Designing a nanobody against a putative nitroreductase from a Chloroflexi bacterium

The target is the putative nitroreductase TM1586 domain-containing protein of Chloroflexi bacterium HGW-Chloroflexi-3, possibly a single domain of it.

Target sequence: MAGQRRIPWEDLFFDGAWGVPLLPEGAGTYAKPLEMVRLGPSASNKQPWRIVRSERSFHFFLLRSKGYRNVMTRLAQIDDMQRLDMGIAMCHFELTARELGLTGKWGIVNHGLDFQDDQIEYSVSWVLTD

The site includes the helical acids E10 and D11, the strand residues F14, D15, R53, L63 and I120, and loops bearing W18 to P21, L23, R64 to K66, D117 and Q119. The binder is a 124-residue nanobody that meets this surface mainly through CDR2 and CDR3.

Starting design: DVQLVESGGGLVQPGGSLRLSCAYSGSTDNIRGFDWYRQAPGKERELVAGIRILPPGKADSTNYADSVKGRFTISRDSAKNTVYLQMNSLKPEDTAVYYCNARVWITPHRYDYWGQGTQVTVSS

Here is the predicted structure of the unmutated complex.
């Protein structure tokens, strides 16, 4: 991990809608869980996790790499690795949140976020529980 | 597409001030922010200041490189389609070509548009 290029916060994390940046200064108690996701490992350093905060939830999405459609077995294998990357991101987020005493639960919710491109895949949400 | 034109550069003595302008036009609906970058001879282009446009009812968010905090201020005037960089207490180390960048977001991708740059020279 050390020495590899990291995608900046504003290209990974959003507040209320796609493209509206969620910066460390505005992330409150969840700044550290988000940073642990950002610094986390991923296949070929693709960093495919995208997170939108909406109300009391963090919605996790997978951004698939261009050109990985169903034309080759290797492309399907790459998609599987990106879904594994999402699982690792969830672990980093949850473990960090729990270490800080932040409570929540994973679930599939109706997030209401529009998709403009089929490269975006909804994975799961962390729903805050006080 | 977005077009950007920088102006306001020039020669100034150390301690002086300049205000750079970045006029933008074209397909502006999806602009989510602007950055000022600078590039000195023989060096890589570096971020100087950024401004992000938040949803209606929220103030713009700004950020600065450590080397310019307290001396430079980024702002915008949406009625004039212009972004400004107010540069105070200028130092010889601020000598560079300054570039305006517009950050456009069309989910899920970011697109960047650049101006041609304006020269700032701070000489004793």
């Amino acid at each position: 991990m050390a020495g590899q290029r990291r995608i900046p916060w504003e290209d990974l994390f959003f507040d209320g809608a796609w493209g509206v940046p969620l910066l460390p200064e505005g992330a409150g108690t969840y700044a550290k869980p988000l940073e642990m996701v950002r610094l986390g490992p991923s296949a070929s350093n693709k960093q495919p996790w995208r997170i939108v905060r909406s109300e009391r939830s963090f919605h996790f999405f997978l951004l698939r790499s261009k050109g990985y459609r169903n034309v080759m077995t290797r492309l399907a294998q790459i998609d599987d690795m990106q879904r594994l990357d999402m699982g690792i991101a969830m672990c980093h987020f949850e473990l960090t949140a729990r270490e800080l005493g932040l409570t929540g639960k994973w679930g599939i919710v109706n997030h209401g976020l529009d998709f403009q491109d089929d490269q975006i895949e909804y994975s799961v949400s962390w729903v805050l529980t006080d | 597409d977005v077009q950007l034109v920088e102006s306001g550069g020039g020669l100034v003595q150390p301690g002086g001030s300049l205000r750079l302008s970045c006029a933008y036009s074209g397909s502006t609906d999806n602009i989510r922010g602007f950055d000022w970058y600078r590039q000195a001879p023989g060096k890589e282009r570096e971020l100087v200041a950024g401004i992000r446009i938040l949803p209606p009812g929220k103030a713009d968010s700004t950020n600065y490189a450590d080397s310019v905090k307290g001396r430079f201020t980024i702002s915008r005037d949406s009625a004039k389609n212009t972004v400004y960089l107010q540069m105070n207490s200028l130092k010889p180390e601020d000598t560079a070509v300054y570039y305006c960048n517009a950050r456009v977001w069309i989910t899920p991708h970011r697109y960047d548009y650049w101006g041609q740059g304006t020269q700032v020279t701070v000489s004793s």

Numbering is sequential along each chain and follows no antibody scheme. All structures and outcomes here are computed, and none is measured. Each step substitutes binder residues in the best design so far and is compared with that design.

Step 1. L becomes I at position 54 in CDR2, and R becomes K at position 110 in CDR3. L54 only grazes the target's V20 and P21, while R110 forms a salt bridge with its D11. The pair is predicted to be deleterious and is dropped. No reliable binding pose emerges. Lysine keeps the charge but may not replace arginine's broad hydrogen-bonding group, though either substitution could be responsible.

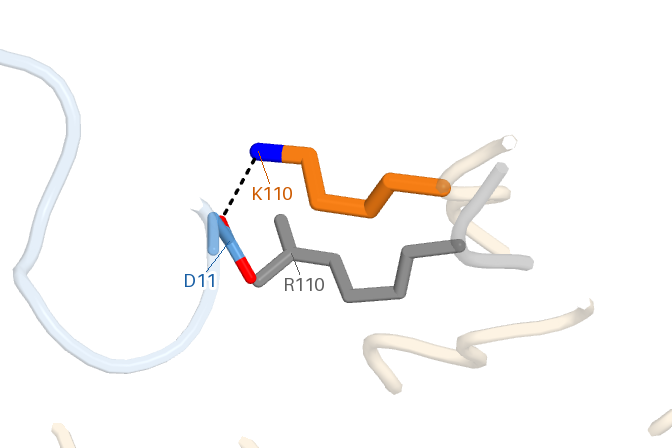
R to K at position 110 beside the target's D11, with the old side chain gray, the new one orange and the target blue. Only one of the repeated predictions is pictured each time, with dashes for its possible hydrogen bonds; the text goes by what most predictions agree on, which may be fewer bonds.

Step 2. R becomes E at position 52 in CDR2, where the arginine pairs with the target's E10 and rests on P21. Predicted binding is weaker, so R52 stays. The variant has no dependable pose, probably because an attraction to E10 turns into repulsion.

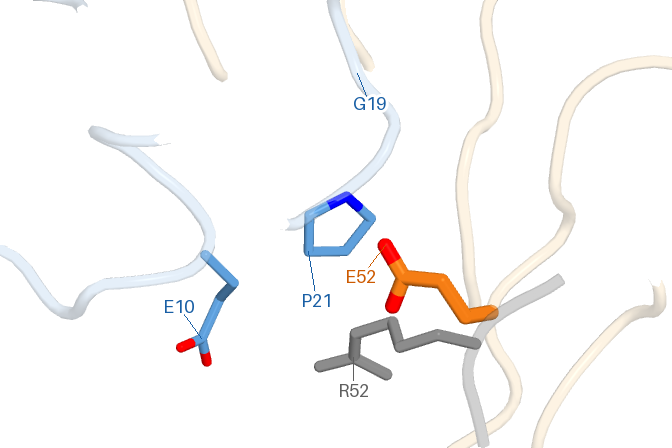
R to E at position 52, with the target's E10, G19 and P21.

Step 3. T to L at position 107 in CDR3 accompanies R to K at position 110. T107 lies against the target's W18, and R110 pairs with its D11. The combination is predicted to impair binding and is discarded. Again the pose is uncertain. Sharing K110 with step 1 casts suspicion on the lysine, but it is never tested alone.

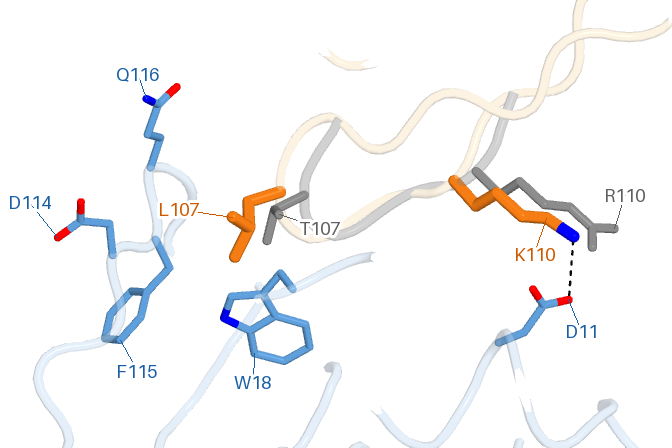
T to L at position 107 and R to K at position 110, with the target's D11, W18, D114, F115 and Q116.

Step 4. H becomes Y at position 109 in CDR3, where the histidine hydrogen-bonds to the target's Q119. This is predicted to boost binding greatly and is carried forward. Y109 keeps that bond and packs against Q119 and K66. The binder's W105 gains contact with the target's D11 and a hydrogen bond to the G19 backbone, and the binder's T107 reaches F115. The benefit may come from a better seating of the whole loop.

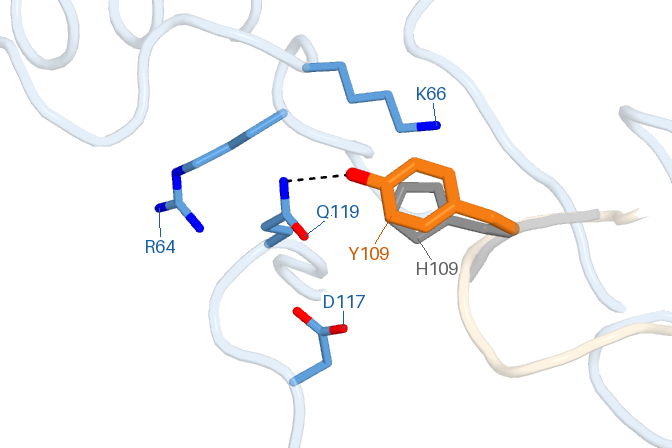
H to Y at position 109, with the target's R64, K66, D117 and Q119.

Step 5. P becomes A at position 55 in CDR2, and T becomes N at position 107. P55 rests on the target's V20, and T107 on its W18 and F115. Predicted binding is much stronger, and both substitutions join Y109 in the best design so far. A55 only brushes D15 and V20, while N107 keeps W18 alone. The binder's R52 leaves P21, but its L54 settles onto P21 and L23, and its Y109 reaches L63. Removing a rigid proline may let CDR2 fit better, although neither substitution can be credited separately.

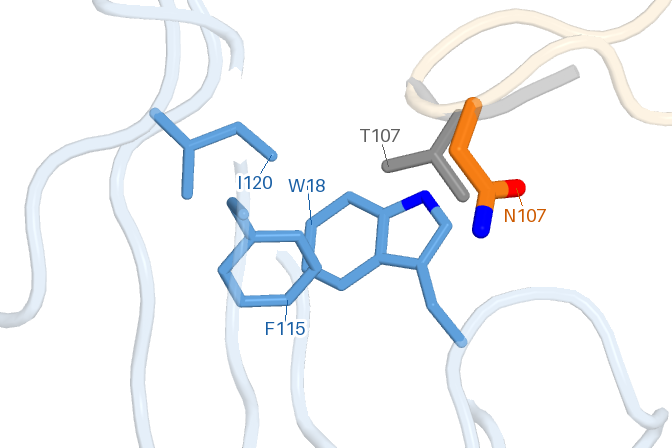
T to N at position 107, with the target's W18, F115 and I120.

Step 6. I to E at position 53 comes with L to Y at position 54. The binder's I53 skims the target's V20 and P21, while L54 sits against P21 and L23. The pair is predicted to be strongly deleterious and is not kept. E53 finds no lasting partner, and Y54 merely grazes V20. The binder's R32 and R52 also lose their packing against V20 and E10, respectively. A charge and a bulky ring may together fit this nonpolar patch poorly.

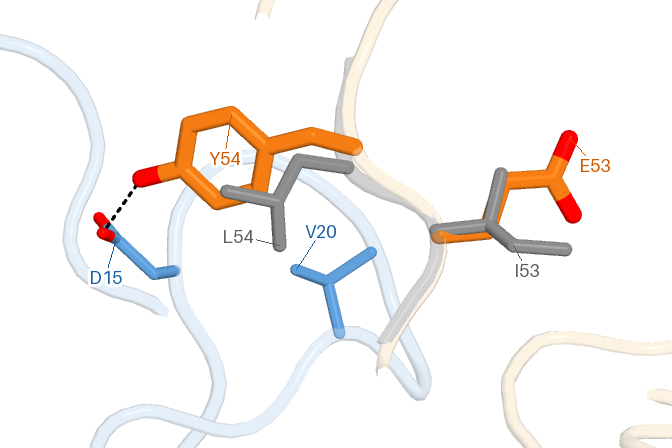
L to Y at position 54 and I to E at position 53, with the old binder laid onto the new pose and the target's D15 and V20 drawn.

Step 7. Y becomes F at position 111 in CDR3, where the ring lies against the target's K66. The substitution is predicted to be neutral, and Y111 stays. F111 makes the same contact, so the hydroxyl appears dispensable.

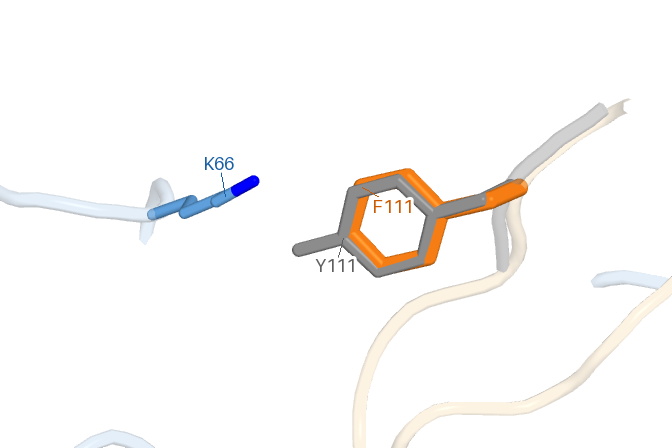
Y to F at position 111, with the target's K66.

Step 8. In CDR3, R becomes Y at position 103 and N becomes S at position 107. R103 forms salt bridges with the target's E10 and D11, and N107 touches its W18. Together they are predicted to diminish binding sharply, and both are dropped. Y103 hydrogen-bonds to D11 and the E10 backbone, while S107 makes only glancing contacts. The binder's R110 gains a salt bridge with E10, but its W105 and P108 lose their bonds to G19 and W18. Neutral hydrogen bonds probably replace the charge pairs poorly, though S107 may contribute.

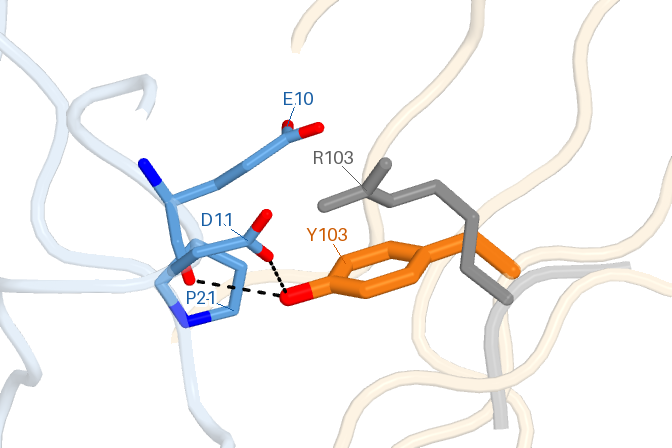
R to Y at position 103, with the target's E10, D11 and P21.

Step 9. Y becomes N at position 109. The tyrosine now lies against the target's L63, S65, K66 and Q119 and hydrogen-bonds to the backbone of R64 and S65. Predicted binding is about the same, so Y109 is retained. N109 keeps only a hydrogen bond to Q119, while the binder's A55 and P108 gain contact with D15 and Q119, respectively. The ring therefore seems inessential in this background. The contacts do not explain why asparagine matches tyrosine when histidine earlier did not.

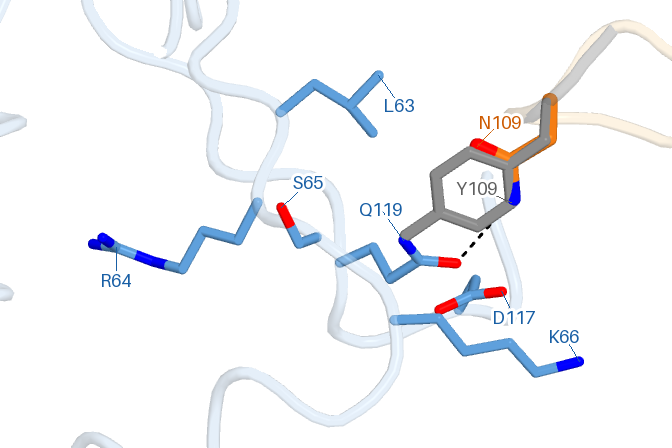
Y to N at position 109, with the target's L63, R64, S65, K66, D117 and Q119.

Step 10. R becomes E at position 103, where the arginine bridges the target's E10 and D11. This is predicted to impair binding severely, and R103 stays. No trustworthy pose is found. An acid facing neighboring acids is likely repelled, which fits step 8 in suggesting a need for positive charge here.

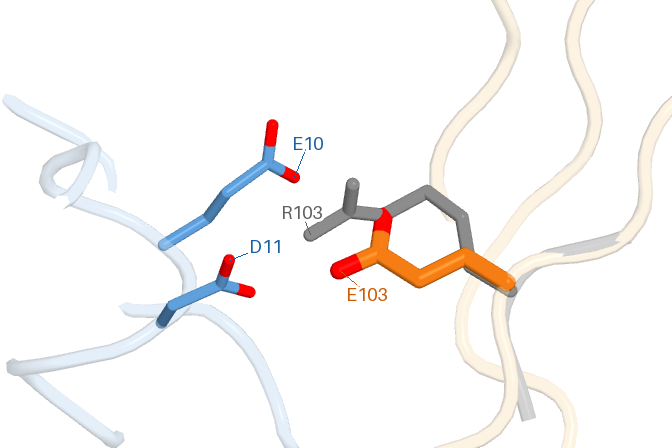
R to E at position 103, with the variant laid onto the earlier design's pose and the target's E10 and D11 drawn.

Step 11. R becomes G at position 32 in CDR1, where the arginine leans on the target's V20. The predicted effect is neutral, and the substitution is not adopted. G32 hardly reaches G19, and the binder's L54 loses contact with P21. Neither lost contact seems essential.

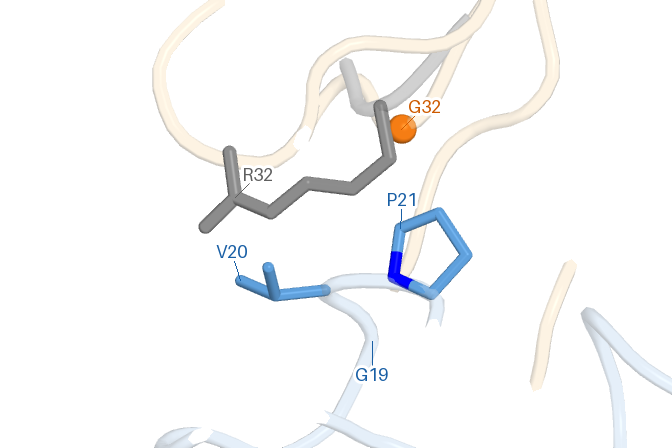
R to G at position 32, with the target's G19, V20 and P21.

Step 12. Y becomes R at position 111, replacing the ring that rests on the target's K66. Predicted binding is essentially unchanged, so Y111 remains. R111 has no stable contact with the target, suggesting that the packing against K66 contributes little.

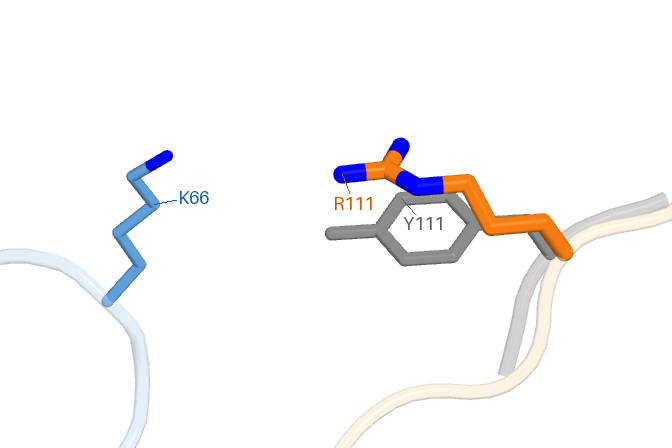
Y to R at position 111, with the target's K66.

Step 13. R to G at position 32 is combined with W to Y at position 105 in CDR3. R32 touches the target's V20, while W105 lies against D11, F14, W18 and G19 and hydrogen-bonds to the G19 backbone. Predicted binding is much weaker, and the pair is discarded. G32 makes only faint contacts. Y105 still touches F14 and G19, but loses W18 and hydrogen-bonds instead to D11 and the E10 backbone. The binder's P108 and Y109 also lose their bonds to W18 and R64. Since G32 alone is neutral, Y105 is the likely cause, perhaps because tryptophan's larger ring and its NH hold CDR3 in place.

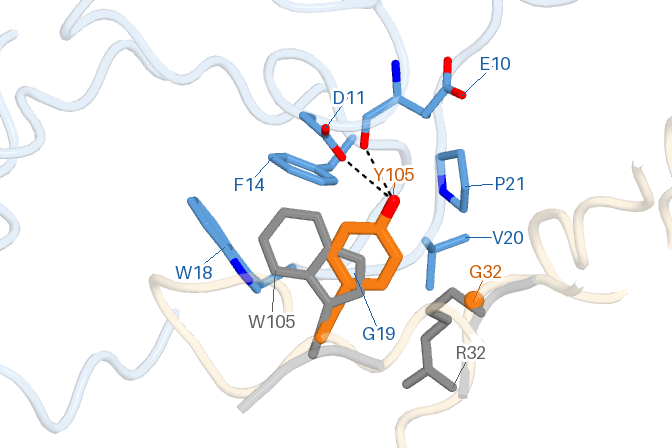
W to Y at position 105 and R to G at position 32, with the target's E10, D11, F14, W18, G19, V20 and P21.

Step 14. Y becomes Q at position 111, again replacing the ring beside the target's K66. This is predicted to be neutral and is not carried forward. Q111 makes no persistent contact, and the binder's P108 slips off the target's I120. Position 111 appears to be a tolerant edge of the interface.

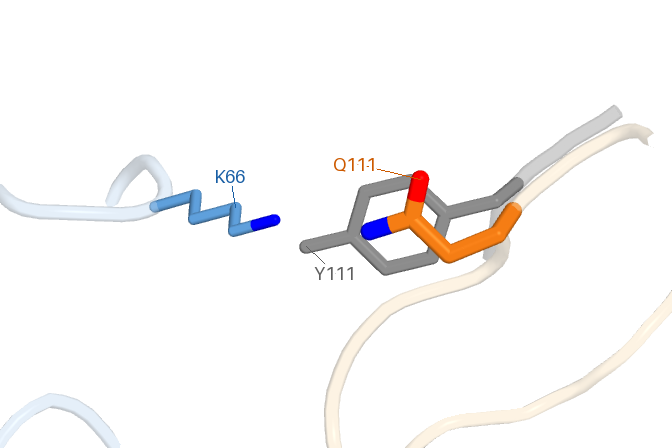
Y to Q at position 111, with the target's K66.

Step 15. R becomes N at position 32, where the arginine contacts the target's V20. Predicted binding is similar, and R32 stays. N32 hydrogen-bonds to the G19 backbone and touches G19 and P21. The binder's A55 gains contact with D15, while its P108 loses I120. As with glycine, the side chain here seems to matter little.

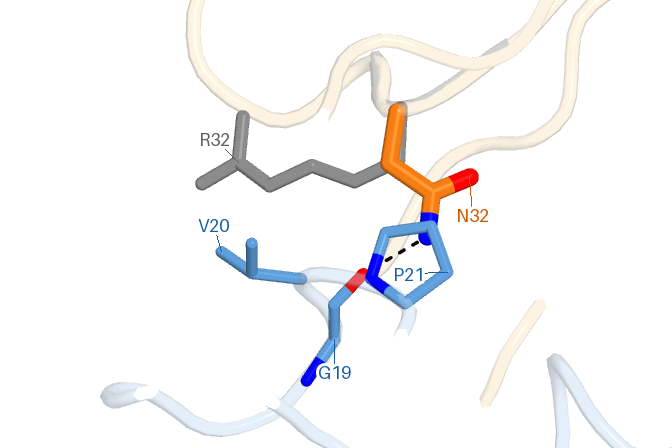
R to N at position 32, with the target's G19, V20 and P21.

The best design overall comes from step 5 and carries A55, N107 and Y109. Its interface is modelled with confidence, and its predicted binding is much stronger than that of the starting design.

Final design: DVQLVESGGGLVQPGGSLRLSCAYSGSTDNIRGFDWYRQAPGKERELVAGIRILAPGKADSTNYADSVKGRFTISRDSAKNTVYLQMNSLKPEDTAVYYCNARVWINPYRYDYWGQGTQVTVSS

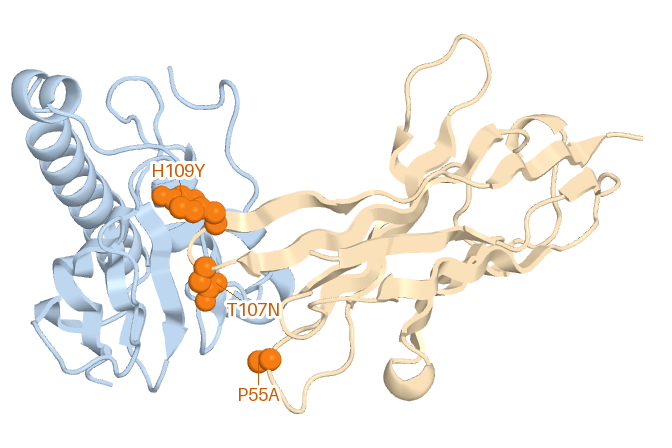
The whole final complex, with the target pale blue, the binder pale orange and the side chains that differ from the start as orange spheres.

For this target, the predictions favor positive charge facing E10 and D11, supplied by arginines at binder positions 52, 103 and probably 110. They favor tryptophan at position 105, against the target's F14, W18 and G19. The binder's P108, never substituted, sits beside it against the target's W18, L63, D117 and I120.

Around this core, they favor the A55 and N107 pair, with the binder's L54 on the target's P21 and L23. At position 109, tyrosine is favored over histidine, and asparagine does about as well as tyrosine in the final background. Positions 32 and 111 tolerate varied side chains.

The predictions argue most directly against acids at positions 52 and 103, and against tyrosine at 105. They also disfavor E53 with Y54, Y103 with S107, and K110 with either I54 or L107, although these are tested only as pairs.